# Reviewing a nanobody against a DUF4258 domain-containing protein

The site on this DUF4258 domain-containing protein from the Patescibacteria group poses a mixed chemical problem. Hydrophobic side chains lie among amides and charged groups, spread across strands, helices and loops. A binder has to cover the greasy parts without stranding polar groups away from water or a partner. All structures and outcomes here are in silico predictions, with binding judged by a model rather than measured.

Target sequence: MSFRFTKHVSQKIFRIQRYGFPVNKTFIKQTIQNPVRVEERSDGTKIATSILDEQHCLRVVYRTEDDIIIIITCYPGRRKAYEV

Starting nanobody (VHH): QVQLQESGGGLVQAGGSLRLSCAASGRTSSLVIAGWFRQAPGKEREFVATILLYQGNTYYTDSVKGRFTISRDNAKNTVYLQMNSLKPDDTAVYYCAAAGRVVFNQSNPSKYKYWGQGTQVTVSS

Modelled complex:
Amino acid sequence: MSFRFTKHVSQKIFRIQRYGFPVNKTFIKQTIQNPVRVEERSDGTKIATSILDEQHCLRVVYRTEDDIIIIITCYPGRRKAYEV
Amino acid sequence: QVQLQESGGGLVQAGGSLRLSCAASGRTSSLVIAGWFRQAPGKEREFVATILLYQGNTYYTDSVKGRFTISRDNAKNTVYLQMNSLKPDDTAVYYCAAAGRVVFNQSNPSKYKYWGQGTQVTVSS
Repeated sequence: MSFRFTKHVSQKIFRIQRYGFPVNKTFIKQTIQNPVRVEERSDGTKIATSILDEQHCLRVVYRTEDDIIIIITCYPGRRKAYEV
Repeated sequence: QVQLQESGGGLVQAGGSLRLSCAASGRTSSLVIAGWFRQAPGKEREFVATILLYQGNTYYTDSVKGRFTISRDNAKNTVYLQMNSLKPDDTAVYYCAAAGRVVFNQSNPSKYKYWGQGTQVTVSS
């Protein structure tokens, strides 16, 4: 299983780190591999959620094509908002 | 407001096994990462293993890979270290550590807010 990161996602990672969350490509891969929650959207994309701290989670939007995981975007959120 | 208590240490012959436990109490819902460090006499405290408490991902120092397994039982607020194929070089005080936020450098002890008092593991040849 391989992962593809776009320039957009790389820019999101830098912004998330600037806000103080310790998110890197490895953590994003781990979120997809061991999520606390996975949701499927109507367009076939999935959102994997992982825990960052007591109040915050990371959301990773992705799809799978022929054993390639394509990272579409990611963002931090409040755990309460996503029931995690 | 979290307390950590280790147990399960002792004396064991080389090649033997021990299972360490780390029970957490207090505001345990605030914890997101836990792990084990060890300190031999005259040496600095060194990283052994960590686990992300919600996700389950694990990470180990190279010298224990394939021999040690970290796990958790969230219902019991307990983290375990199963130590197999023990060597005299594994002799140390083993400390449980935990934090309320994931960290980039999980091997850095300064990133962990909570610590147990330690349990002695002695491996004889």

Residues are numbered sequentially along each chain, without an antibody numbering scheme. At the start, the binder's CDR1 meets target D53 and E54, CDR2 reaches from Q30 and N34 to I51 and R79, and CDR3 lies against the region around P22, F27 and L52. Every mutation is in the binder, and each mutant is made from, and compared with, the best design so far.

## V32->L

The V32->L mutant is expected to be a much weaker binder. In CDR1, valine rests against target D53, while leucine also reaches I51 and L52. Meanwhile, binder Y54 stops packing against target R79, Q55 loses its hydrogen bond to the target I51 backbone, and R101 leaves target D53. The longer side chain probably gains its contacts by displacing its neighbors.

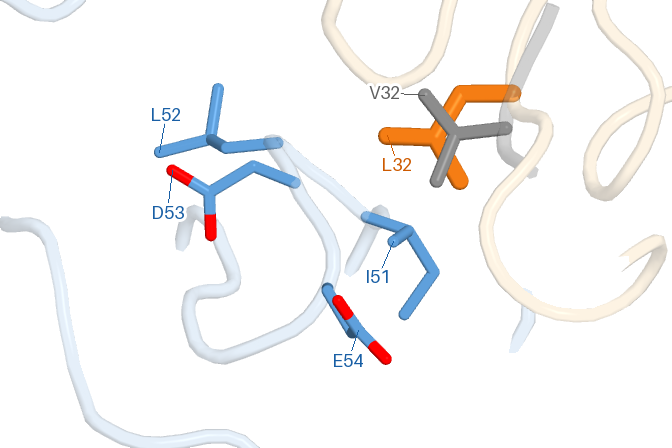
V32->L beside target I51, L52, D53 and E54, with the old side chain in gray, the new one in orange and target residues in blue. Dashes in these pictures mark polar contacts in a single prediction; the discussion ignores those that don't recur across predictions.

## R27->H and Y54->Q

Together, R27->H and Y54->Q are expected to hurt badly. In CDR1, the salt bridge to target E54 becomes a hydrogen bond from a mostly neutral histidine. In CDR2, glutamine still touches target I51 but lacks tyrosine's packing and hydrogen bond with R79. Either loss could account for the decline.

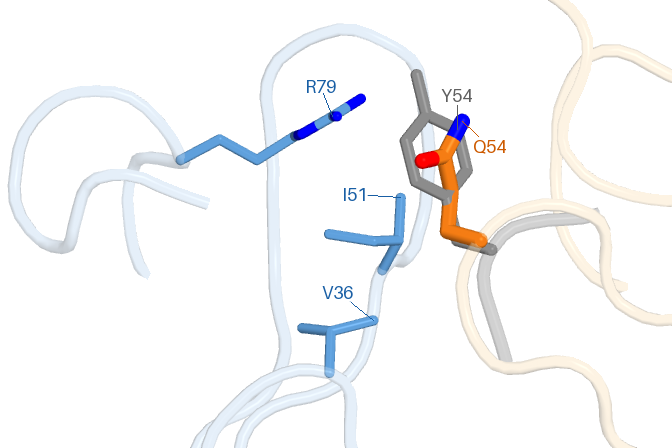
Y54->Q with target V36, I51 and R79.

## Y54->I and N57->R

For the CDR2 pair Y54->I and N57->R, the predicted effect is negative. Isoleucine keeps target I51 but, with no ring or hydroxyl, gives up R79. Arginine lies against target N34 without asparagine's hydrogen bond or its contact with Q30. Binder Q55 gains a backbone hydrogen bond to target N34, which apparently does not make up the difference.

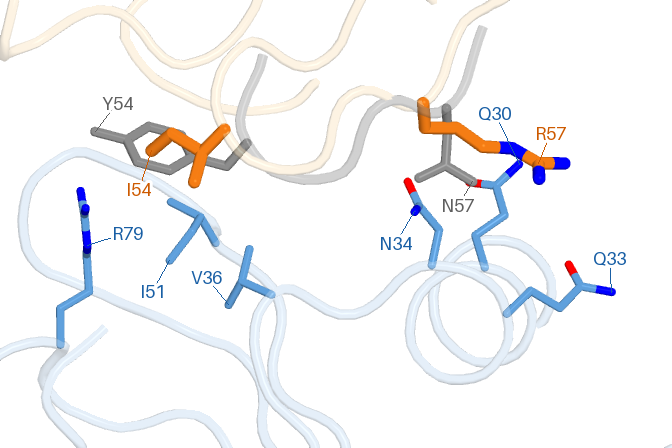
Y54->I and N57->R among target Q30, N34, I51 and R79.

## S30->N and Q55->L

The mutant carrying S30->N and Q55->L is far inferior by the score. Binder S30 in CDR1 only grazes target E54, whereas Q55 in CDR2 contacts N34, S50 and I51 and hydrogen-bonds to the I51 backbone. Leucine's side chain cannot form such a bond, making it the likelier cause, but the mutant has no reliable pose to inspect.

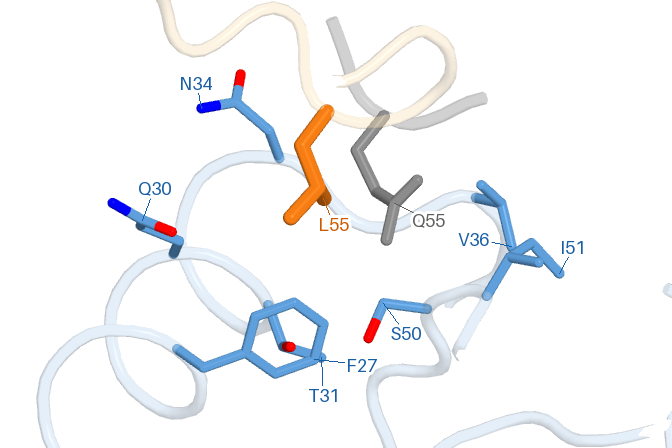
Q55->L near target N34, S50 and I51.

## A34->M and K111->A

The combination of A34->M in CDR1 and K111->A in CDR3 is computed to be favorable. Neither position touches the target consistently, before or after, so contacts do not explain the gain. An indirect effect on loop shape or overall charge is possible. Both mutations are carried forward.

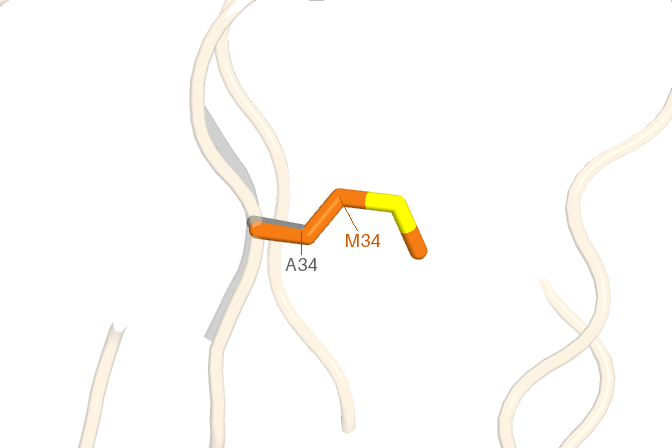
A34->M, with no target residue close enough to be drawn.

## S29->Y, G100->Y and V102->F

Introducing S29->Y, G100->Y and V102->F is expected to hurt severely. Beforehand, S29 in CDR1 brushes target E54, and G100 in CDR3 skims L52, D53 and E54. Binder V102 nestles against target P22, F27 and L52 and shares a backbone hydrogen bond with L52. Three new rings may crowd the interface, although the model cannot place this mutant with confidence.

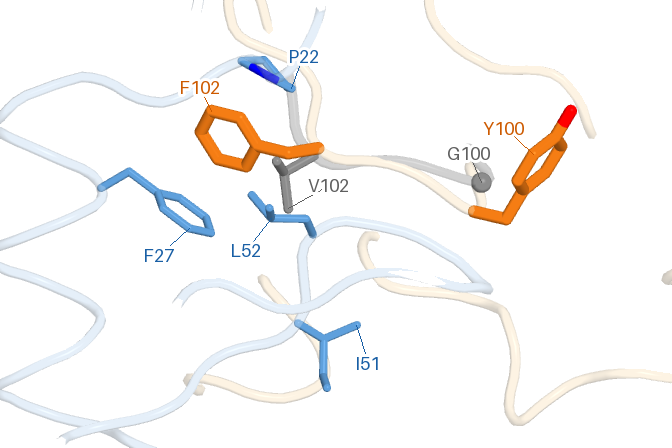
V102->F and G100->Y beside target P22, F27, I51 and L52.

## S30->A

With S30->A, the predicted effect is neutral. Both serine and alanine make only glancing contact with target E54, suggesting that this CDR1 hydroxyl contributes little. Binder R101 picks up a contact with target P22 to no evident benefit, and serine stays.

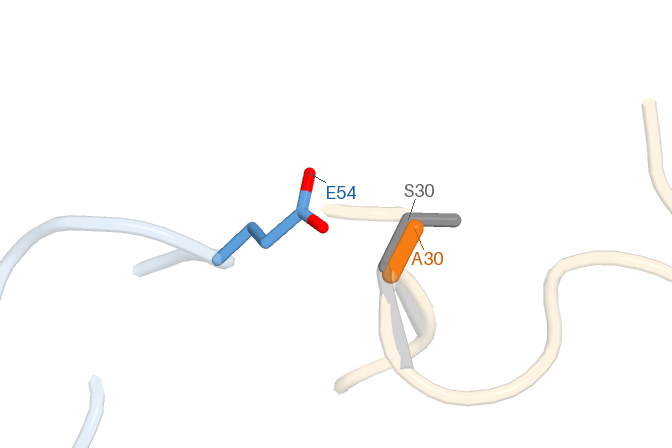
S30->A next to target E54.

## V102->F

On its own, V102->F is computed to be strongly unfavorable. Valine fits against target P22, F27 and L52 while its main chain bonds to that of L52. Phenylalanine is hydrophobic too, but leaves no dependable pose, probably because the ring needs more room than this spot offers. This mutation alone could account for the result of the three-ring mutant.

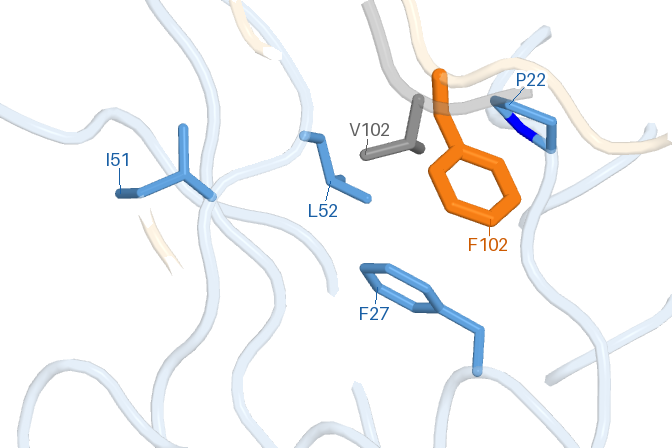
V102->F, laid onto the earlier design's pose, with target P22, F27, I51 and L52.

## L52->W, Q55->H and F104->S

The L52->W, Q55->H and F104->S mutant is expected to be a far weaker binder. CDR2 gains contacts: tryptophan settles against target F27, which leucine hardly reaches, and histidine keeps the bond to the I51 backbone while adding N34, P35 and V36. In CDR3, however, phenylalanine's coverage of target Q17, P22, V23 and N24 shrinks to a faint touch on P22. Losing that ring may outweigh the additions, though the three effects cannot be separated.

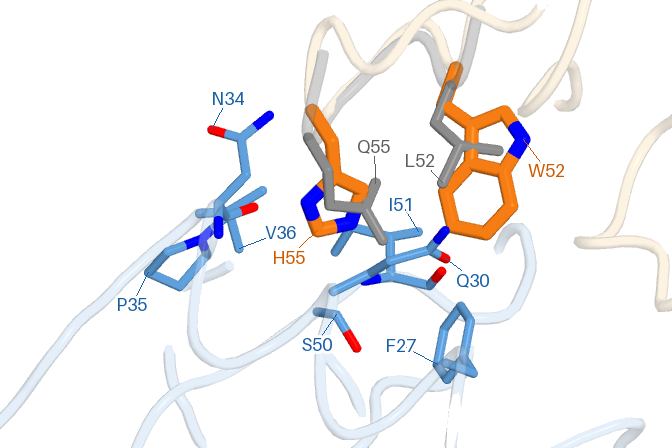
Q55->H and L52->W among target F27, N34, P35, V36, S50 and I51.

## N57->S, V102->I and F104->P

The mutant with N57->S, V102->I and F104->P is about level by the score. Serine keeps the hydrogen bond to target N34 but loses the packing against Q30 and N34. Isoleucine preserves valine's contacts and adds target V23, while proline retains only P22 of phenylalanine's partners. Binder Q55 also stops packing against target I51. Gains and losses may be cancelling, and none of these mutations is kept at this point.

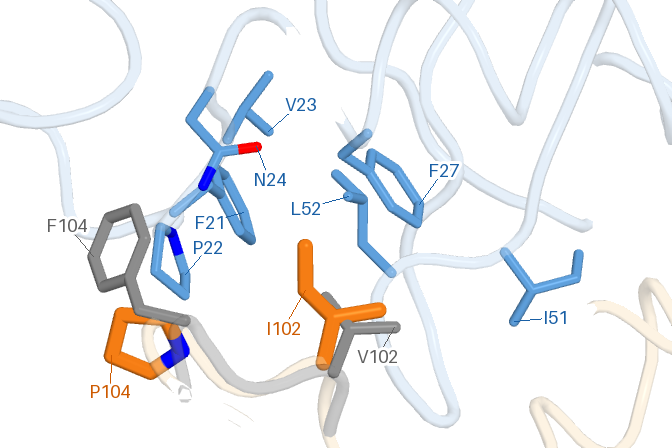
V102->I and F104->P with target P22, V23, N24, F27 and L52.

## S29->Y and V32->I

In CDR1, S29->Y with V32->I is expected to hurt. Tyrosine turns a marginal contact with target E54 into real packing, and isoleucine rests on D53 just as valine does. These contacts do not explain the decline, though a preference for a small residue at binder position 32 would also fit the leucine result.

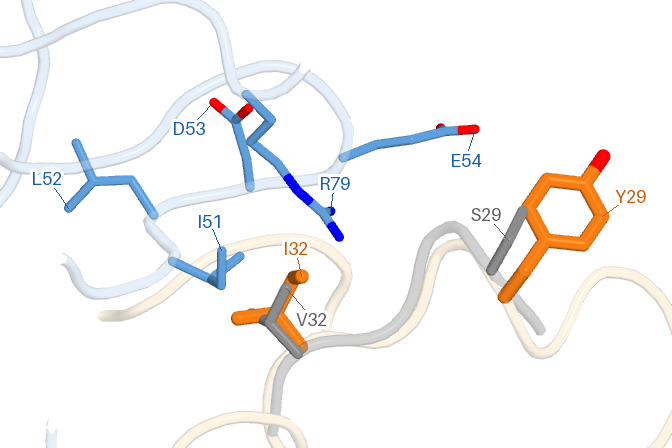
V32->I and S29->Y near target D53 and E54.

## F104->P

F104->P alone is inferior by the score. Proline holds target P22 but lets go of Q17, V23 and N24, so the broad aromatic ring seems useful on this surface. Binder Q55 also trades packing on target I51 for V36, and N57 loses target Q30. The result suggests that N57->S, V102->I or both offset proline's cost in the earlier triple mutant.

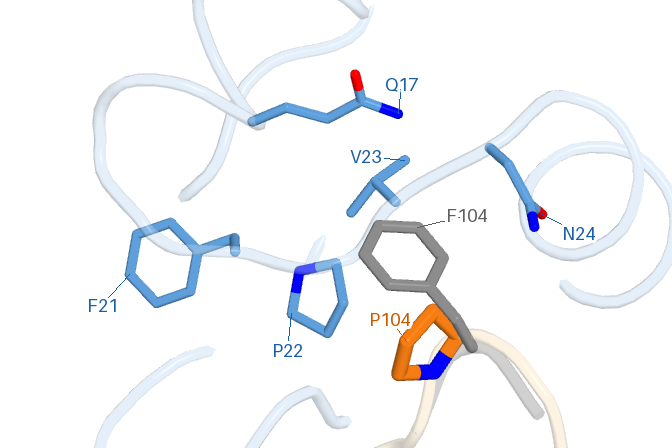
F104->P against target Q17, P22, V23 and N24.

## Y54->W and R101->L

For Y54->W with R101->L, the predicted effect is strongly negative. Tyrosine lies against target I51 and R79 and hydrogen-bonds to R79, while the CDR3 arginine bonds to the backbone of target G20. Tryptophan is bulkier and lacks the hydroxyl, and leucine has no polar side-chain group. With no trustworthy pose for the mutant, either mutation could be responsible.

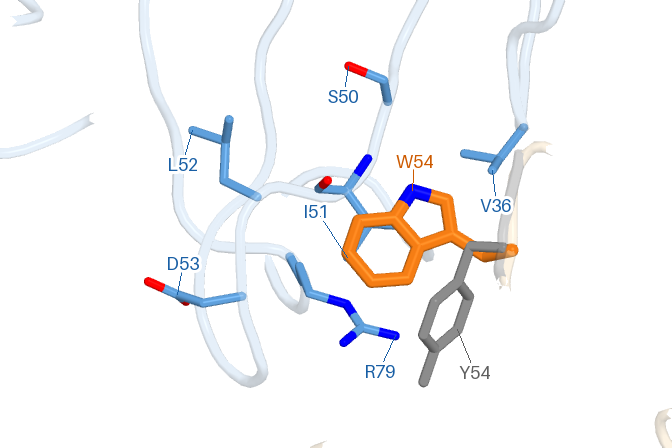
Y54->W, laid onto the earlier design's pose, near target I51 and R79.

## Q55->K

Q55->K is expected to give a much weaker binder. Glutamine sits against target S50 and I51 and hydrogen-bonds to the I51 backbone, but the lysine mutant has no convincing placement. A compact, neutral amide can both donate and accept hydrogen bonds at a strand edge. Lysine only donates, and its charge may be costly to bury here.

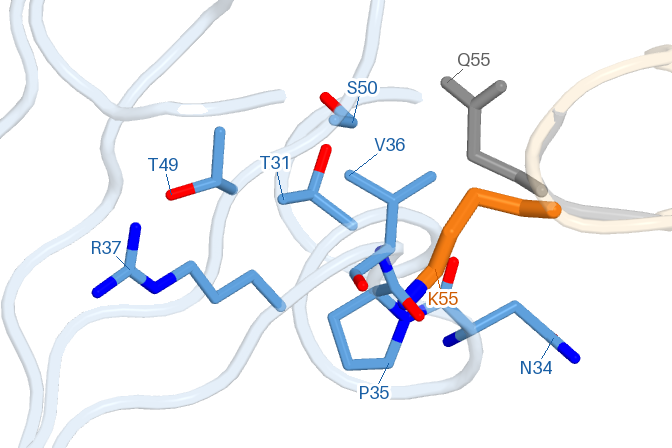
Q55->K, laid onto the earlier design's pose, near target N34, V36 and S50.

## N57->T

N57->T is expected to help. This CDR2 threonine keeps the packing against target Q30 while giving up asparagine's contact and hydrogen bond with N34, so that bond appears dispensable. A short, branched side chain may sit more comfortably here, although no new contact explains the gain. The mutation joins the best design so far.

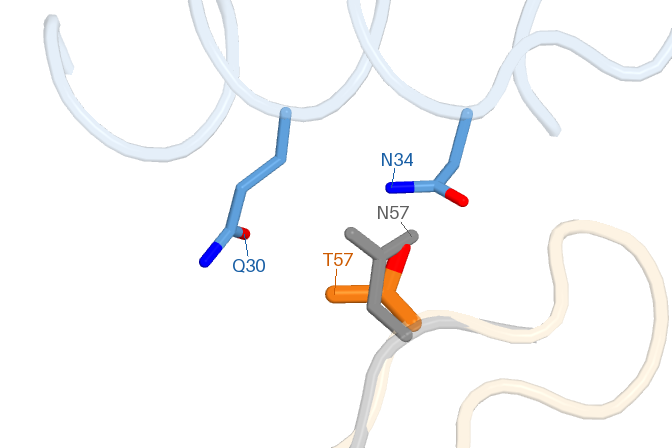
N57->T with target Q30 and N34.

## Y59->H, A99->L and V102->I

The mutant combining Y59->H, A99->L and V102->I is superior by the score. In CDR2, histidine drops tyrosine's packing and hydrogen bond with target Q30. In CDR3, position 99 has no lasting target contact either way, and isoleucine keeps valine's contacts with P22, F27 and L52, including the backbone bond.

Elsewhere, binder S30 now packs against target E54, R101 loses its bond to target G20, and F104 leaves target V23. Isoleucine may fill the hydrophobic patch better, but no mutation can be credited individually. All three are carried forward.

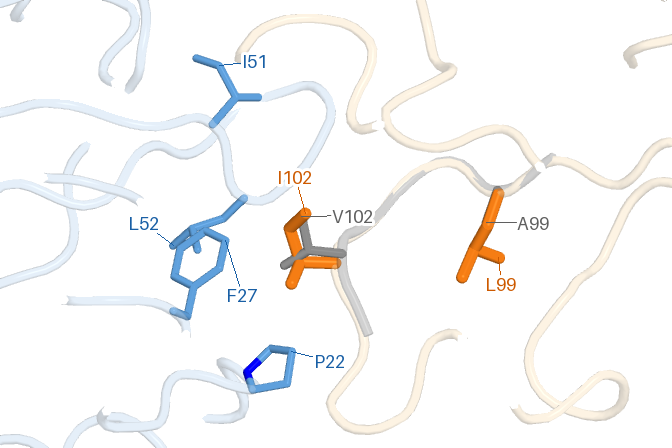
V102->I and A99->L with target P22, F27, I51 and L52.

## G100->N, R101->E and I102->M

The CDR3 set G100->N, R101->E and I102->M is computed to be highly unfavorable. Asparagine, like glycine, only skims target D53 and E54, and methionine retains isoleucine's partners. Glutamate largely loses arginine's contact with target D53 and brings negative charge toward an acidic patch. Repulsion is plausible, but losing glycine's backbone freedom or isoleucine's branching could also matter.

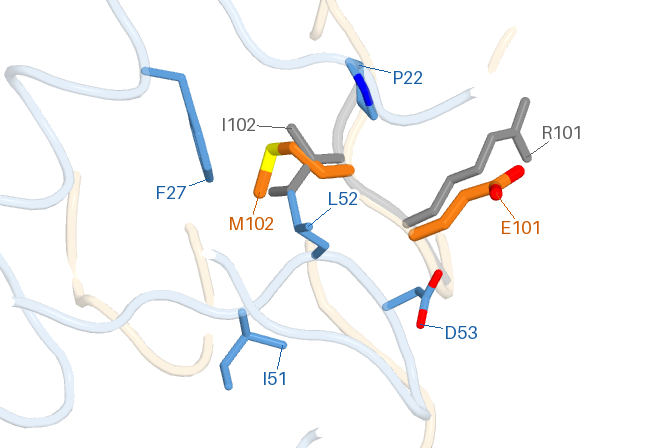
I102->M and R101->E near target P22, F27, L52 and D53.

## R101->K

R101->K is expected to make little difference. Lysine lies against target D53 as arginine does, suggesting that either long, positive side chain suits this acidic neighbor. Arginine is retained.

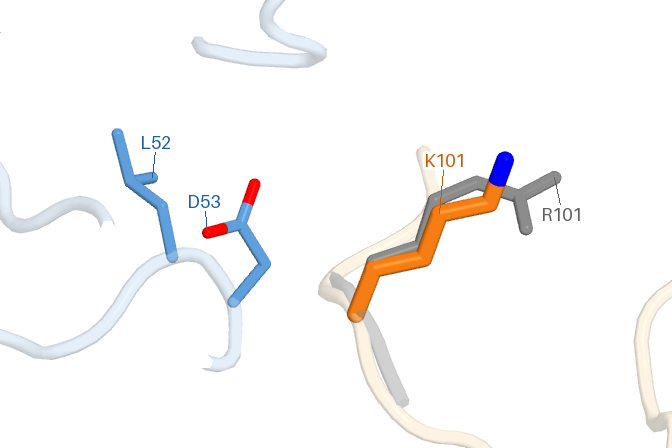
R101->K beside target L52 and D53.

## The resulting design

The best design overall carries A34->M, N57->T, Y59->H, A99->L, V102->I and K111->A. It is expected to be a much stronger binder than the starting nanobody, and its interface is modelled with confidence.

Final sequence: QVQLQESGGGLVQAGGSLRLSCAASGRTSSLVIMGWFRQAPGKEREFVATILLYQGTTHYTDSVKGRFTISRDNAKNTVYLQMNSLKPDDTAVYYCAALGRIVFNQSNPSAYKYWGQGTQVTVSS

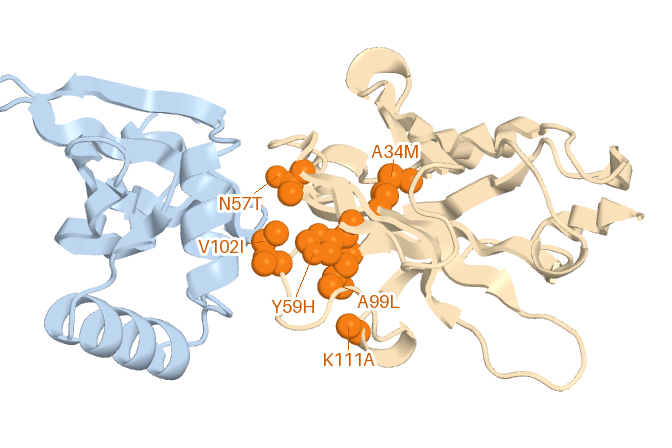
The whole final complex, with the target in pale blue, the binder in pale orange and side chains that differ from the start as orange spheres.

## What this target wants from a binder

The predictions favor a binder that grips the target strand from S50 to D53 through both backbone and side chains. Binder position 102 bonds to the target L52 backbone and needs a moderate hydrophobe, isoleucine or valine, against P22, F27 and L52. Position 55 does best with glutamine bonding to the target I51 backbone. Beside this core, phenylalanine at binder 104 covers target Q17, P22 and N24, and threonine at 57 rests against target Q30.

Toward the charged residues, the predictions favor binder Y54 for target I51 and R79, R27 for a salt bridge with target E54, and arginine or lysine at 101 beside target D53. The case for Y54, R27 and a positive charge at 101 is less certain, since each is lost only in combination with other mutations.

The clearest things to avoid are phenylalanine at binder 102, lysine at 55 and leucine in place of V32, followed by proline alone at 104 and, more tentatively, an acid at 101. Extra contacts do not reliably improve predicted binding, and positions without steady target contact deserve attention too, as the pairing of A34->M and K111->A shows.